# Substitutions in a nanobody designed against a SecY-interacting protein

The target was the SecY-interacting protein from Pseudaeromonas.

Target sequence: MSDQVVSALSAFFERWLRYQSSRLLPLRVALDPDWVSPCLHGPVVDGQQCWRPTLRQAPGSMANLESALNTRFHPAVAAFYGHWFSQPLQASFKGLSLTLLQPWNEADYERLQENLLAHWLMQRRLKLPESHFLATTRRDDRVISLDNLSGAVQLEQLGVGCVAVLATDLATFLNRLEPLVAPVPGEVGD

Starting nanobody, numbered sequentially rather than by an antibody scheme: QVQLQESGGGSVQAGGSLRLSCVASGSTSLLGVMDWYRQAPGKQRELVAGITFVGRTKYGDFVKGRFTISRDNAKNTVYLQMDSLKPEDTAVYYCAARPLYWSPGGRRYWGHGTQVTVSS

Here is the predicted structure of the unmutated complex.
Amino acid sequence: MSDQVVSALSAFFERWLRYQSSRLLPLRVALDPDWVSPCLHGPVVDGQQCWRPTLRQAPGSMANLESALNTRFHPAVAAFYGHWFSQPLQASFKGLSLTLLQPWNEADYERLQENLLAHWLMQRRLKLPESHFLATTRRDDRVISLDNLSGAVQLEQLGVGCVAVLATDLATFLNRLEPLVAPVPGEVGD
Amino acid sequence: QVQLQESGGGSVQAGGSLRLSCVASGSTSLLGVMDWYRQAPGKQRELVAGITFVGRTKYGDFVKGRFTISRDNAKNTVYLQMDSLKPEDTAVYYCAARPLYWSPGGRRYWGHGTQVTVSS
């Protein structure tokens, strides 16, 4: 199960990279010396540097969050967030545009964990099923999330809960993702 | 996008108090960390205080217990209570925030700033 998520995510990175390359879209980010990443490579040119999705040297864990909440996260969460560093990836799922989230660096992984915790506690406060966000959508009140109990990937309306099931599991969801064009550097600050 | 509006700045004598507010609008239900920064003329912008969505706080070393950050998630508002003000606290104070579902590589959203002036 977790191997299937890691494999599906790796395969999606390859399709995504191929898609950008086939459209002659260089992957660059604005230089921020206070926000560096293992993803960065090559020389700085015009205040920008090239990047690529990059495998972590050691997988990240969710054990600290599980311990703090006295619970077990669905294993797909650590498989999804704990293996790579990357910029967010533009994609679509059956015509639904989305931005797949990934941490940029170790500090960003820690921030991500705090935000996963905040989302979990929000769901509990609202008496909604616990879930883990995976992607943003064009609507700021809708995210794509993983249901903690079932592992299904769902469209979630914040404050309401699941409004549609997109896939029975994360690997299936990732294998069906289609790449979209990455943002042009410098137009929206990245 | 998130828009941040500071208020509550002004002039006060040393030893006095001020309370800054920052209201977030737009997709504000999605804010994770909210911070206060300050910048005095000729100096680098520095962190004053930060607060996470779940209420964990951090403070710059110079605060030494004089300032208190708090937030009201229902009003999407962060506050900075500043007590025992010193002339060294004179600066433009900025509110900053990051979305809860923040993308890697994204930047902080910044307010326009509010002037705090402490007379000796």

All structures and binding outcomes here were computed rather than measured, so experiments might tell a different story.

1. The G32I, F53L, Y101F variant of the binder was predicted to lose affinity. In the starting design, F53 in CDR2 lay against the target's helical residues A118 and M122. Y101 in CDR3 nestled among target H119, F133, V143 and L158 and hydrogen-bonded to H119, while G32 in CDR1 had no lasting contact. The substitutions removed a ring and a hydroxyl and added bulk at the glycine. The variant could not be placed reliably on the target, and no single change could be blamed. The starting design remained the incumbent, the best design so far.

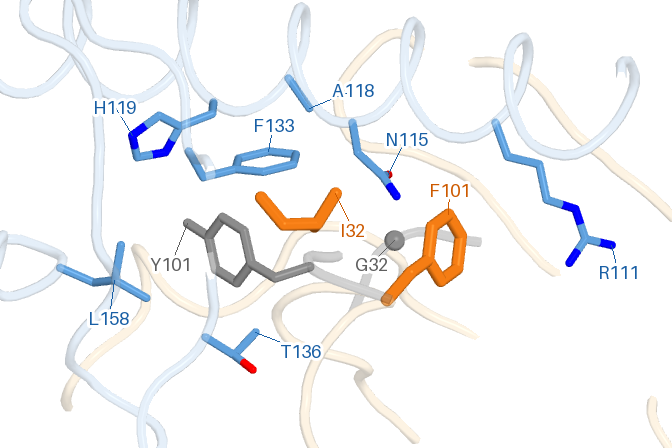
Y101F and G32I near target N115, H119 and F133, with old side chains gray, new ones orange and target residues blue. The close-ups each come from a single predicted structure, whose polar contacts are dashed; the text goes by what most predictions agree on, which may be fewer bonds.

2. Relative to the incumbent, the CDR3 combination L100Q, W102Q and R107E was predicted to bind worse. Binder L100 had rested on target N115 and A118, and W102 on target R111, with backbone hydrogen bonds to N115 and R111 respectively. Binder R107 had only grazed the target's terminal G189 and D190. Glutamine offers less nonpolar surface than leucine or tryptophan, which may have mattered, although the variant's position was uncertain.

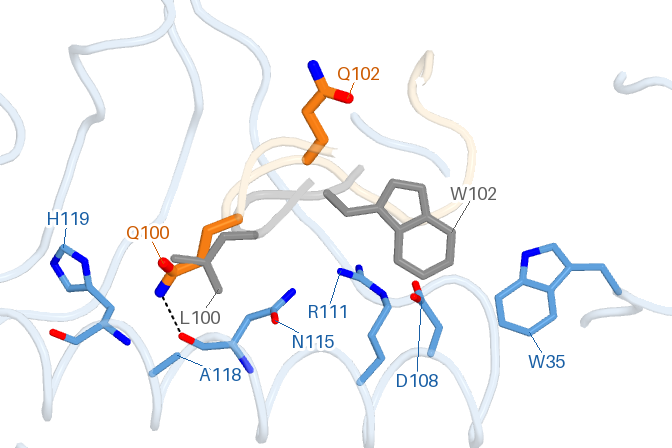
L100Q and W102Q with target R111, N115 and A118.

3. The substitution L100W, made alone, weakened the modelled interaction with the target. No dependable bound arrangement emerged. Tryptophan is hydrophobic like leucine but much larger, so its rigid indole may have fitted poorly against the target helix at N115 and A118.

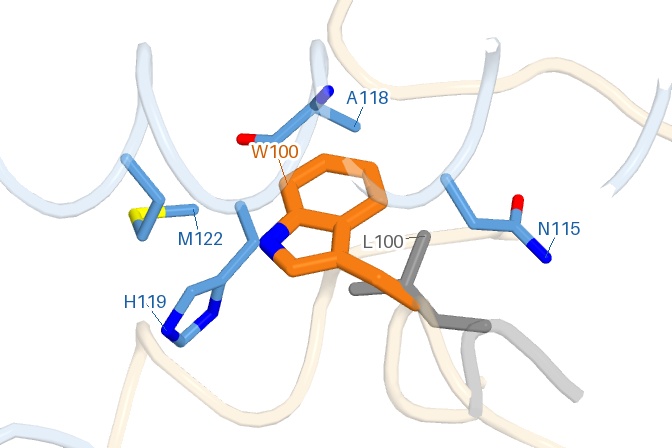
L100W beside target N115, A118, H119 and M122.

4. With V54L, L100T and Y101V, predicted binding weakened. Binder V54 in CDR2 had touched target A118, as had L100. The CDR3 substitutions both introduced short, branched side chains, and valine probably could not reach across the target's F133, V143 and L158 as tyrosine had. The complex was too uncertain to confirm this or to separate the effects.

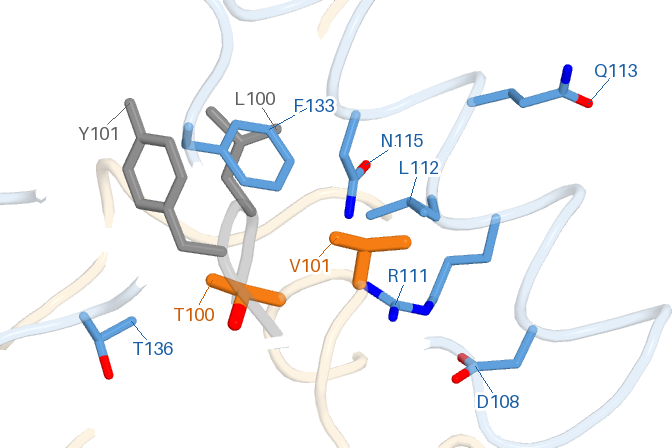
Y101V and L100T, laid onto the earlier design's pose, with target R111, N115 and F133.

5. The G105H variant roughly kept its predicted affinity. This CDR3 glycine had no consistent partner, and the histidine merely brushed target G189. Elsewhere, binder V54 lost its contact with target A118. Position 105 appeared peripheral to the interface, and the substitution was not carried forward.

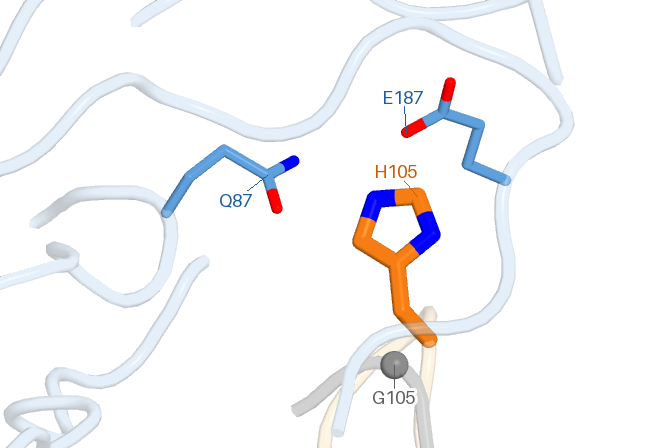
G105H near target Q87 and E187, with the old binder laid onto the new pose.

6. Compared with the incumbent, Y101F alone was expected to bind worse. Phenylalanine retained the ring but lacked the hydroxyl, the likely source of the hydrogen bond to target H119, and the binder no longer had a well-defined position. This suggested that the polar tip of Y101 helped to hold the incumbent's orientation on an otherwise largely hydrophobic patch.

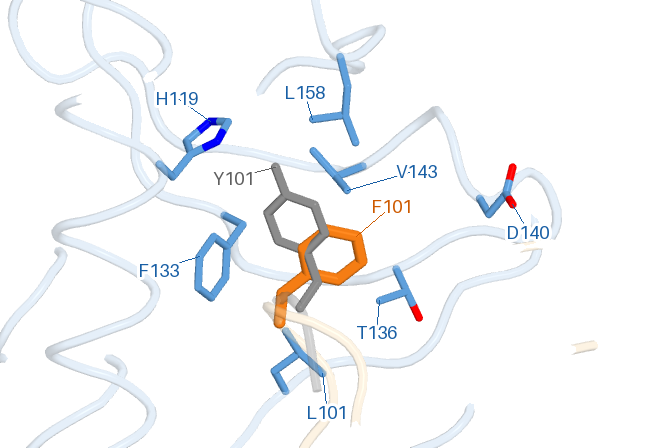
Y101F among target H119, F133, V143 and L158.

7. Together, L30R, L100P and Y101F greatly weakened the computed interaction. Binder L30 in CDR1 had lightly touched target L158, an unpromising neighbor for a charged arginine. Proline restricts the backbone and has no amide hydrogen, so it may have disrupted the bond from binder position 100 to target N115, compounding the loss of the tyrosine hydroxyl. No trustworthy structure was available to check either idea.

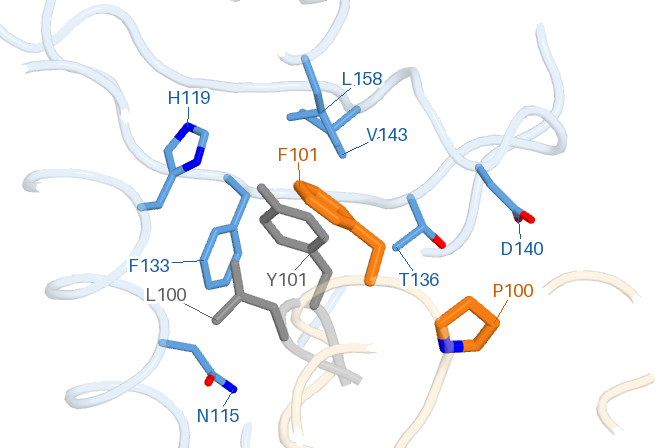
Y101F and L100P with target N115, H119 and F133.

8. With R56H, Y101S and R107Y, predicted binding fell sharply. Binder R56 in CDR2 had formed a salt bridge with target E114, which a shorter, mostly neutral histidine was unlikely to preserve. Serine removed the aromatic ring at position 101, whereas R107 had little contact to lose. The variant's placement was unresolved, but losing both an ion pair and ring packing was a plausible cause.

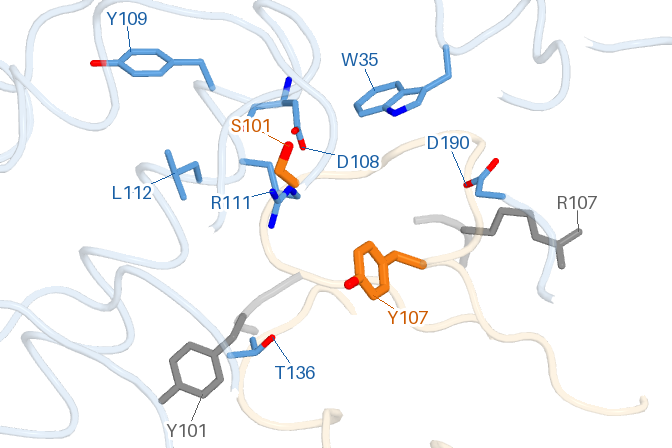
Y101S and R107Y, laid onto the earlier design's pose, with target W35, R111, T136 and D190.

9. The V54L variant gained predicted affinity. Valine had reached only A118 on the target helix, while the longer leucine also met E114 and L117. Nearby, binder T52 gained packing and a hydrogen bond with target E114, so the extra reach seemed to seat CDR2 more snugly. The same substitution had been present in trial 4, where its companions apparently masked the benefit. This variant became the incumbent.

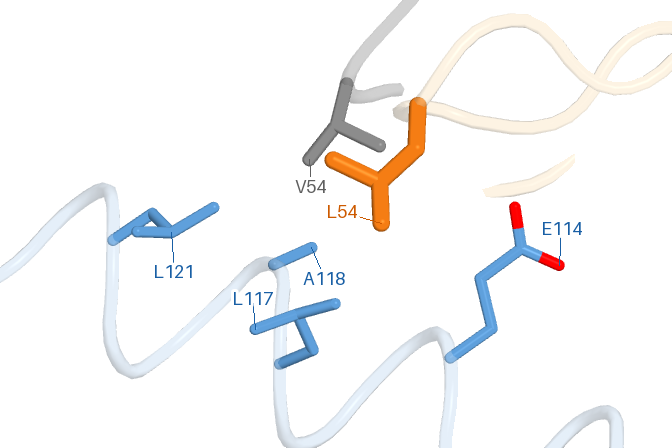
V54L beside target E114, L117, A118 and L121.

10. Relative to the new incumbent, the S29H, F53V, L54W variant was predicted to bind far worse. Binder S29 in CDR1 had hydrogen-bonded to the backbone of target D140, while F53 and L54 covered the helix around target A118. Shrinking one CDR2 side chain and enlarging its neighbor may have spoiled that fit, though no convincing complex was obtained.

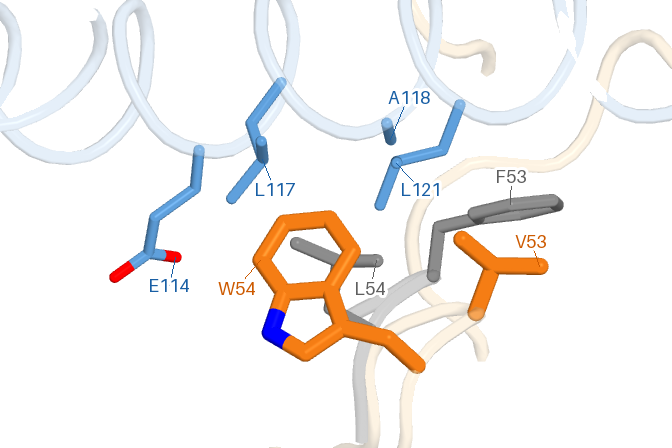
L54W and F53V with target E114, L117, A118 and L121.

11. The effect of W102L was to weaken the modelled interaction. The backbone hydrogen bond to target R111 survived, but the packing against that arginine disappeared. A flat indole is a good partner for an arginine side chain, and leucine apparently supplied nothing in its place.

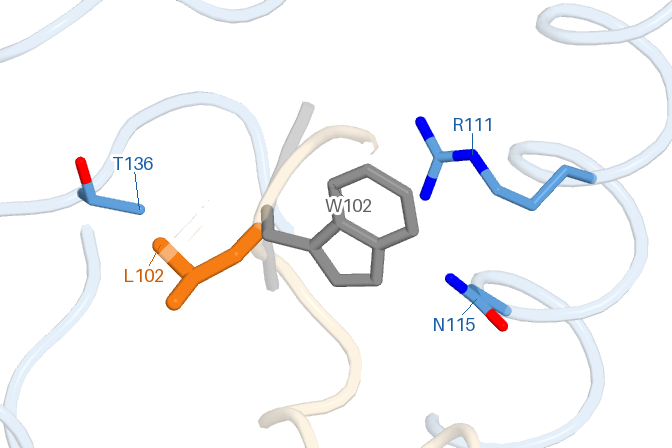
W102L near target R111, N115 and T136.

12. With S29A, L100E and W102T, computed binding weakened. Binder A29 exchanged the contacts with target D140 for packing on L158. Binder E100 still held target N115 but lacked leucine's contacts with A118 and H119, and T102 found no stable partner. The binder shifted, bringing its Y109 against target D140 and separating its T52 from target E114. The losses along the helix probably outweighed the new loop contacts.

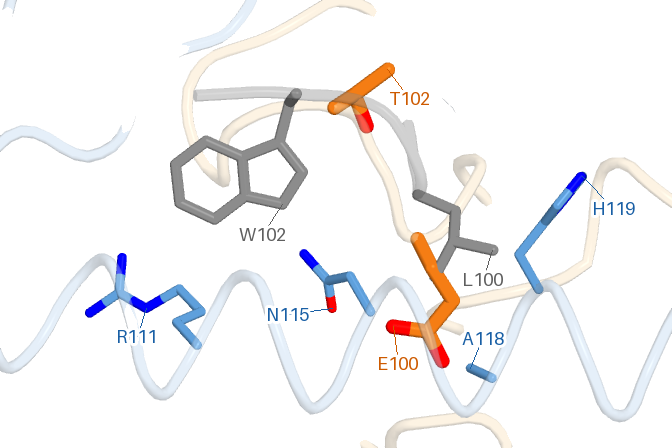
L100E and W102T with target R111, N115, A118 and H119.

13. The F53Y, P99R, W102T variant gained affinity in the prediction. Binder Y53 stayed on target A118 and added a hydrogen bond to R125. In CDR3, where P99 had made no regular contact, arginine lay against target D140 and formed a salt bridge with D190. Binder T102 gave up tryptophan's hold on target R111 and only skimmed D190, so the new polar contacts may have paid for that loss. All three substitutions entered the incumbent, their separate effects unknown.

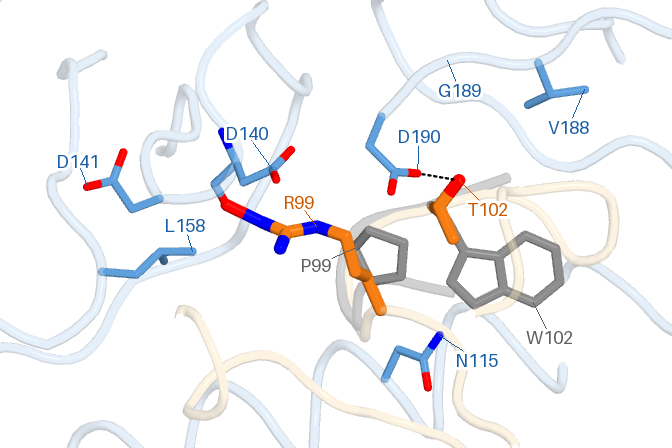
W102T and P99R near target N115, D140, D141 and D190.

14. Against that incumbent, the combination Y53L, Y101S and Y109R was expected to bind far worse. Leucine could not reproduce the hydrogen bond from Y53 to target R125, and serine was probably too small to cover target F133, V143 and L158. Binder Y109 in CDR3 had been only marginally in contact with target D190. The bound geometry was unclear, but the parallel with trial 8 was consistent with a need for the ring at 101.

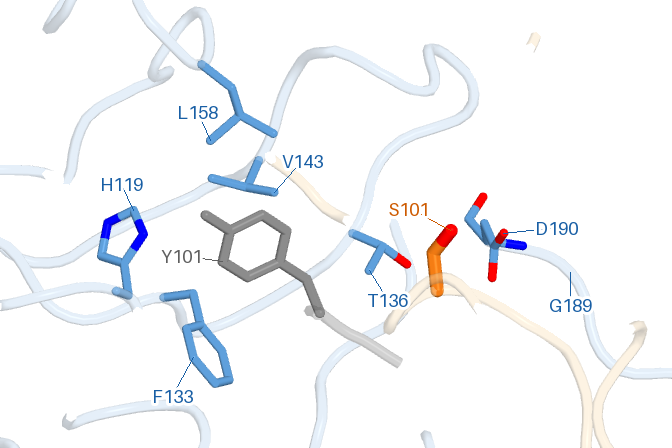
Y101S, laid onto the earlier design's pose, with target H119, F133, V143 and L158.

15. Together, G32N, L100E and P104R greatly strengthened the predicted interaction. Binder N32 hydrogen-bonded to target N115, a new contact for this position. Binder E100 left target A118, kept the backbone bond to N115, and added a hydrogen bond to N115 and a salt bridge with R111. In CDR3, P104 had rested on target W35 and D108, whereas R104 retained W35 and paired with target D32. The binder moved: its Y101 left target H119 and L158 and met target L101, its R99 reached target L158, and its R56 approached the like-charged target R111. Since L100E had formed no salt bridge in trial 12, its value probably depended on the surrounding residues and pose. All three substitutions were carried forward.

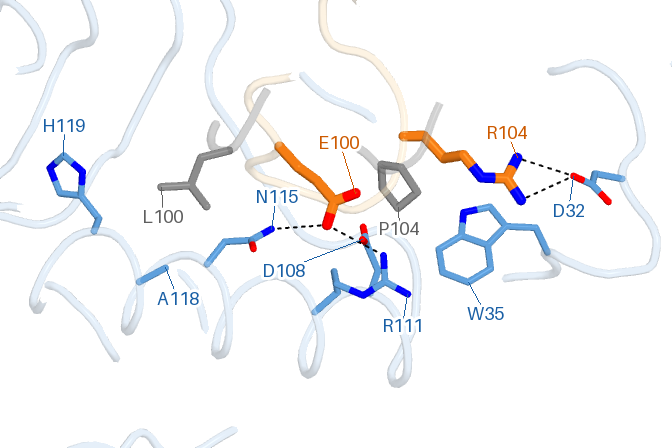
L100E and P104R with target D32, W35, R111 and N115.

16. With R104I, predicted binding improved. Isoleucine gave up the salt bridge to target D32 and the contact with W35, settling instead on the target's loop residues P88 and L101. Binder T102 also gained packing on target L112, and the backbone of binder R107 hydrogen-bonded to target D140. A compact nonpolar contact may have seated CDR3 better than a flexible ion pair competing with water. The substitution was kept.

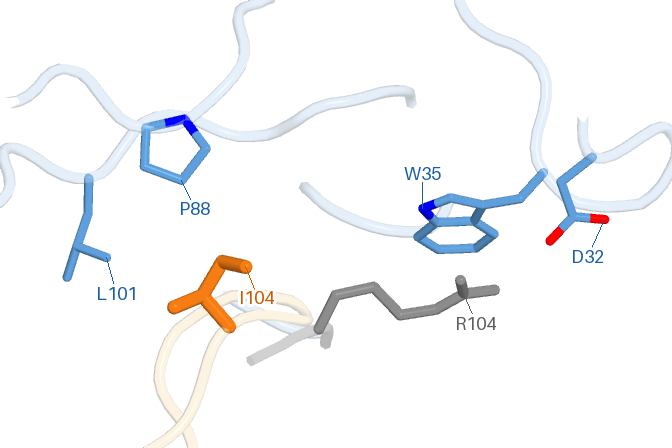
R104I among target D32, W35, P88 and L101.

The best design overall came from trial 16 and was predicted to bind far better than the start, with a confidently modelled interface. It carried G32N, F53Y, V54L, P99R, L100E, W102T and P104I.

Final sequence: QVQLQESGGGSVQAGGSLRLSCVASGSTSLLNVMDWYRQAPGKQRELVAGITYLGRTKYGDFVKGRFTISRDNAKNTVYLQMDSLKPEDTAVYYCAARREYTSIGGRRYWGHGTQVTVSS

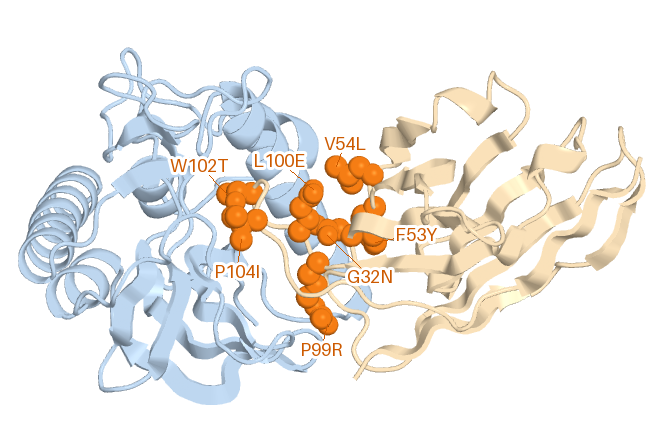
The final complex, with the target pale blue, the binder pale orange and side chains that differ from the start as orange spheres.

The predictions favored a binder that gripped the target's helical stretch from R111 to R125. In CDR2, this meant a medium-sized aliphatic side chain at 54 against target E114 and L117, a tyrosine at 53 spanning target A118, M122 and R125, and polar partners for target E114 at T52 and R56. In the final pose, an amide at binder position 32 and a carboxylate at 100 shared target N115, with the carboxylate also pairing with R111. The choices at 32, 53, 99 and 100 were supported only in combination.

Beside the helix, the predictions favored tyrosine at binder position 101 against target L101, F133, T136 and V143, and a compact hydrophobic residue at 104 against target P88 and L101. Binder L30 covered target H119, M122, F133 and L158, while binder R99, Y109 and the backbone of R107 engaged the target's acidic D140.

The predictions disfavored every variant that replaced binder Y101, as well as tryptophan at 100 and an uncompensated loss of packing at 102. Tryptophan at 54, aliphatic residues at 53, histidine at 56, arginine at 30 and proline at 100 also warranted caution, though each appeared only alongside other substitutions.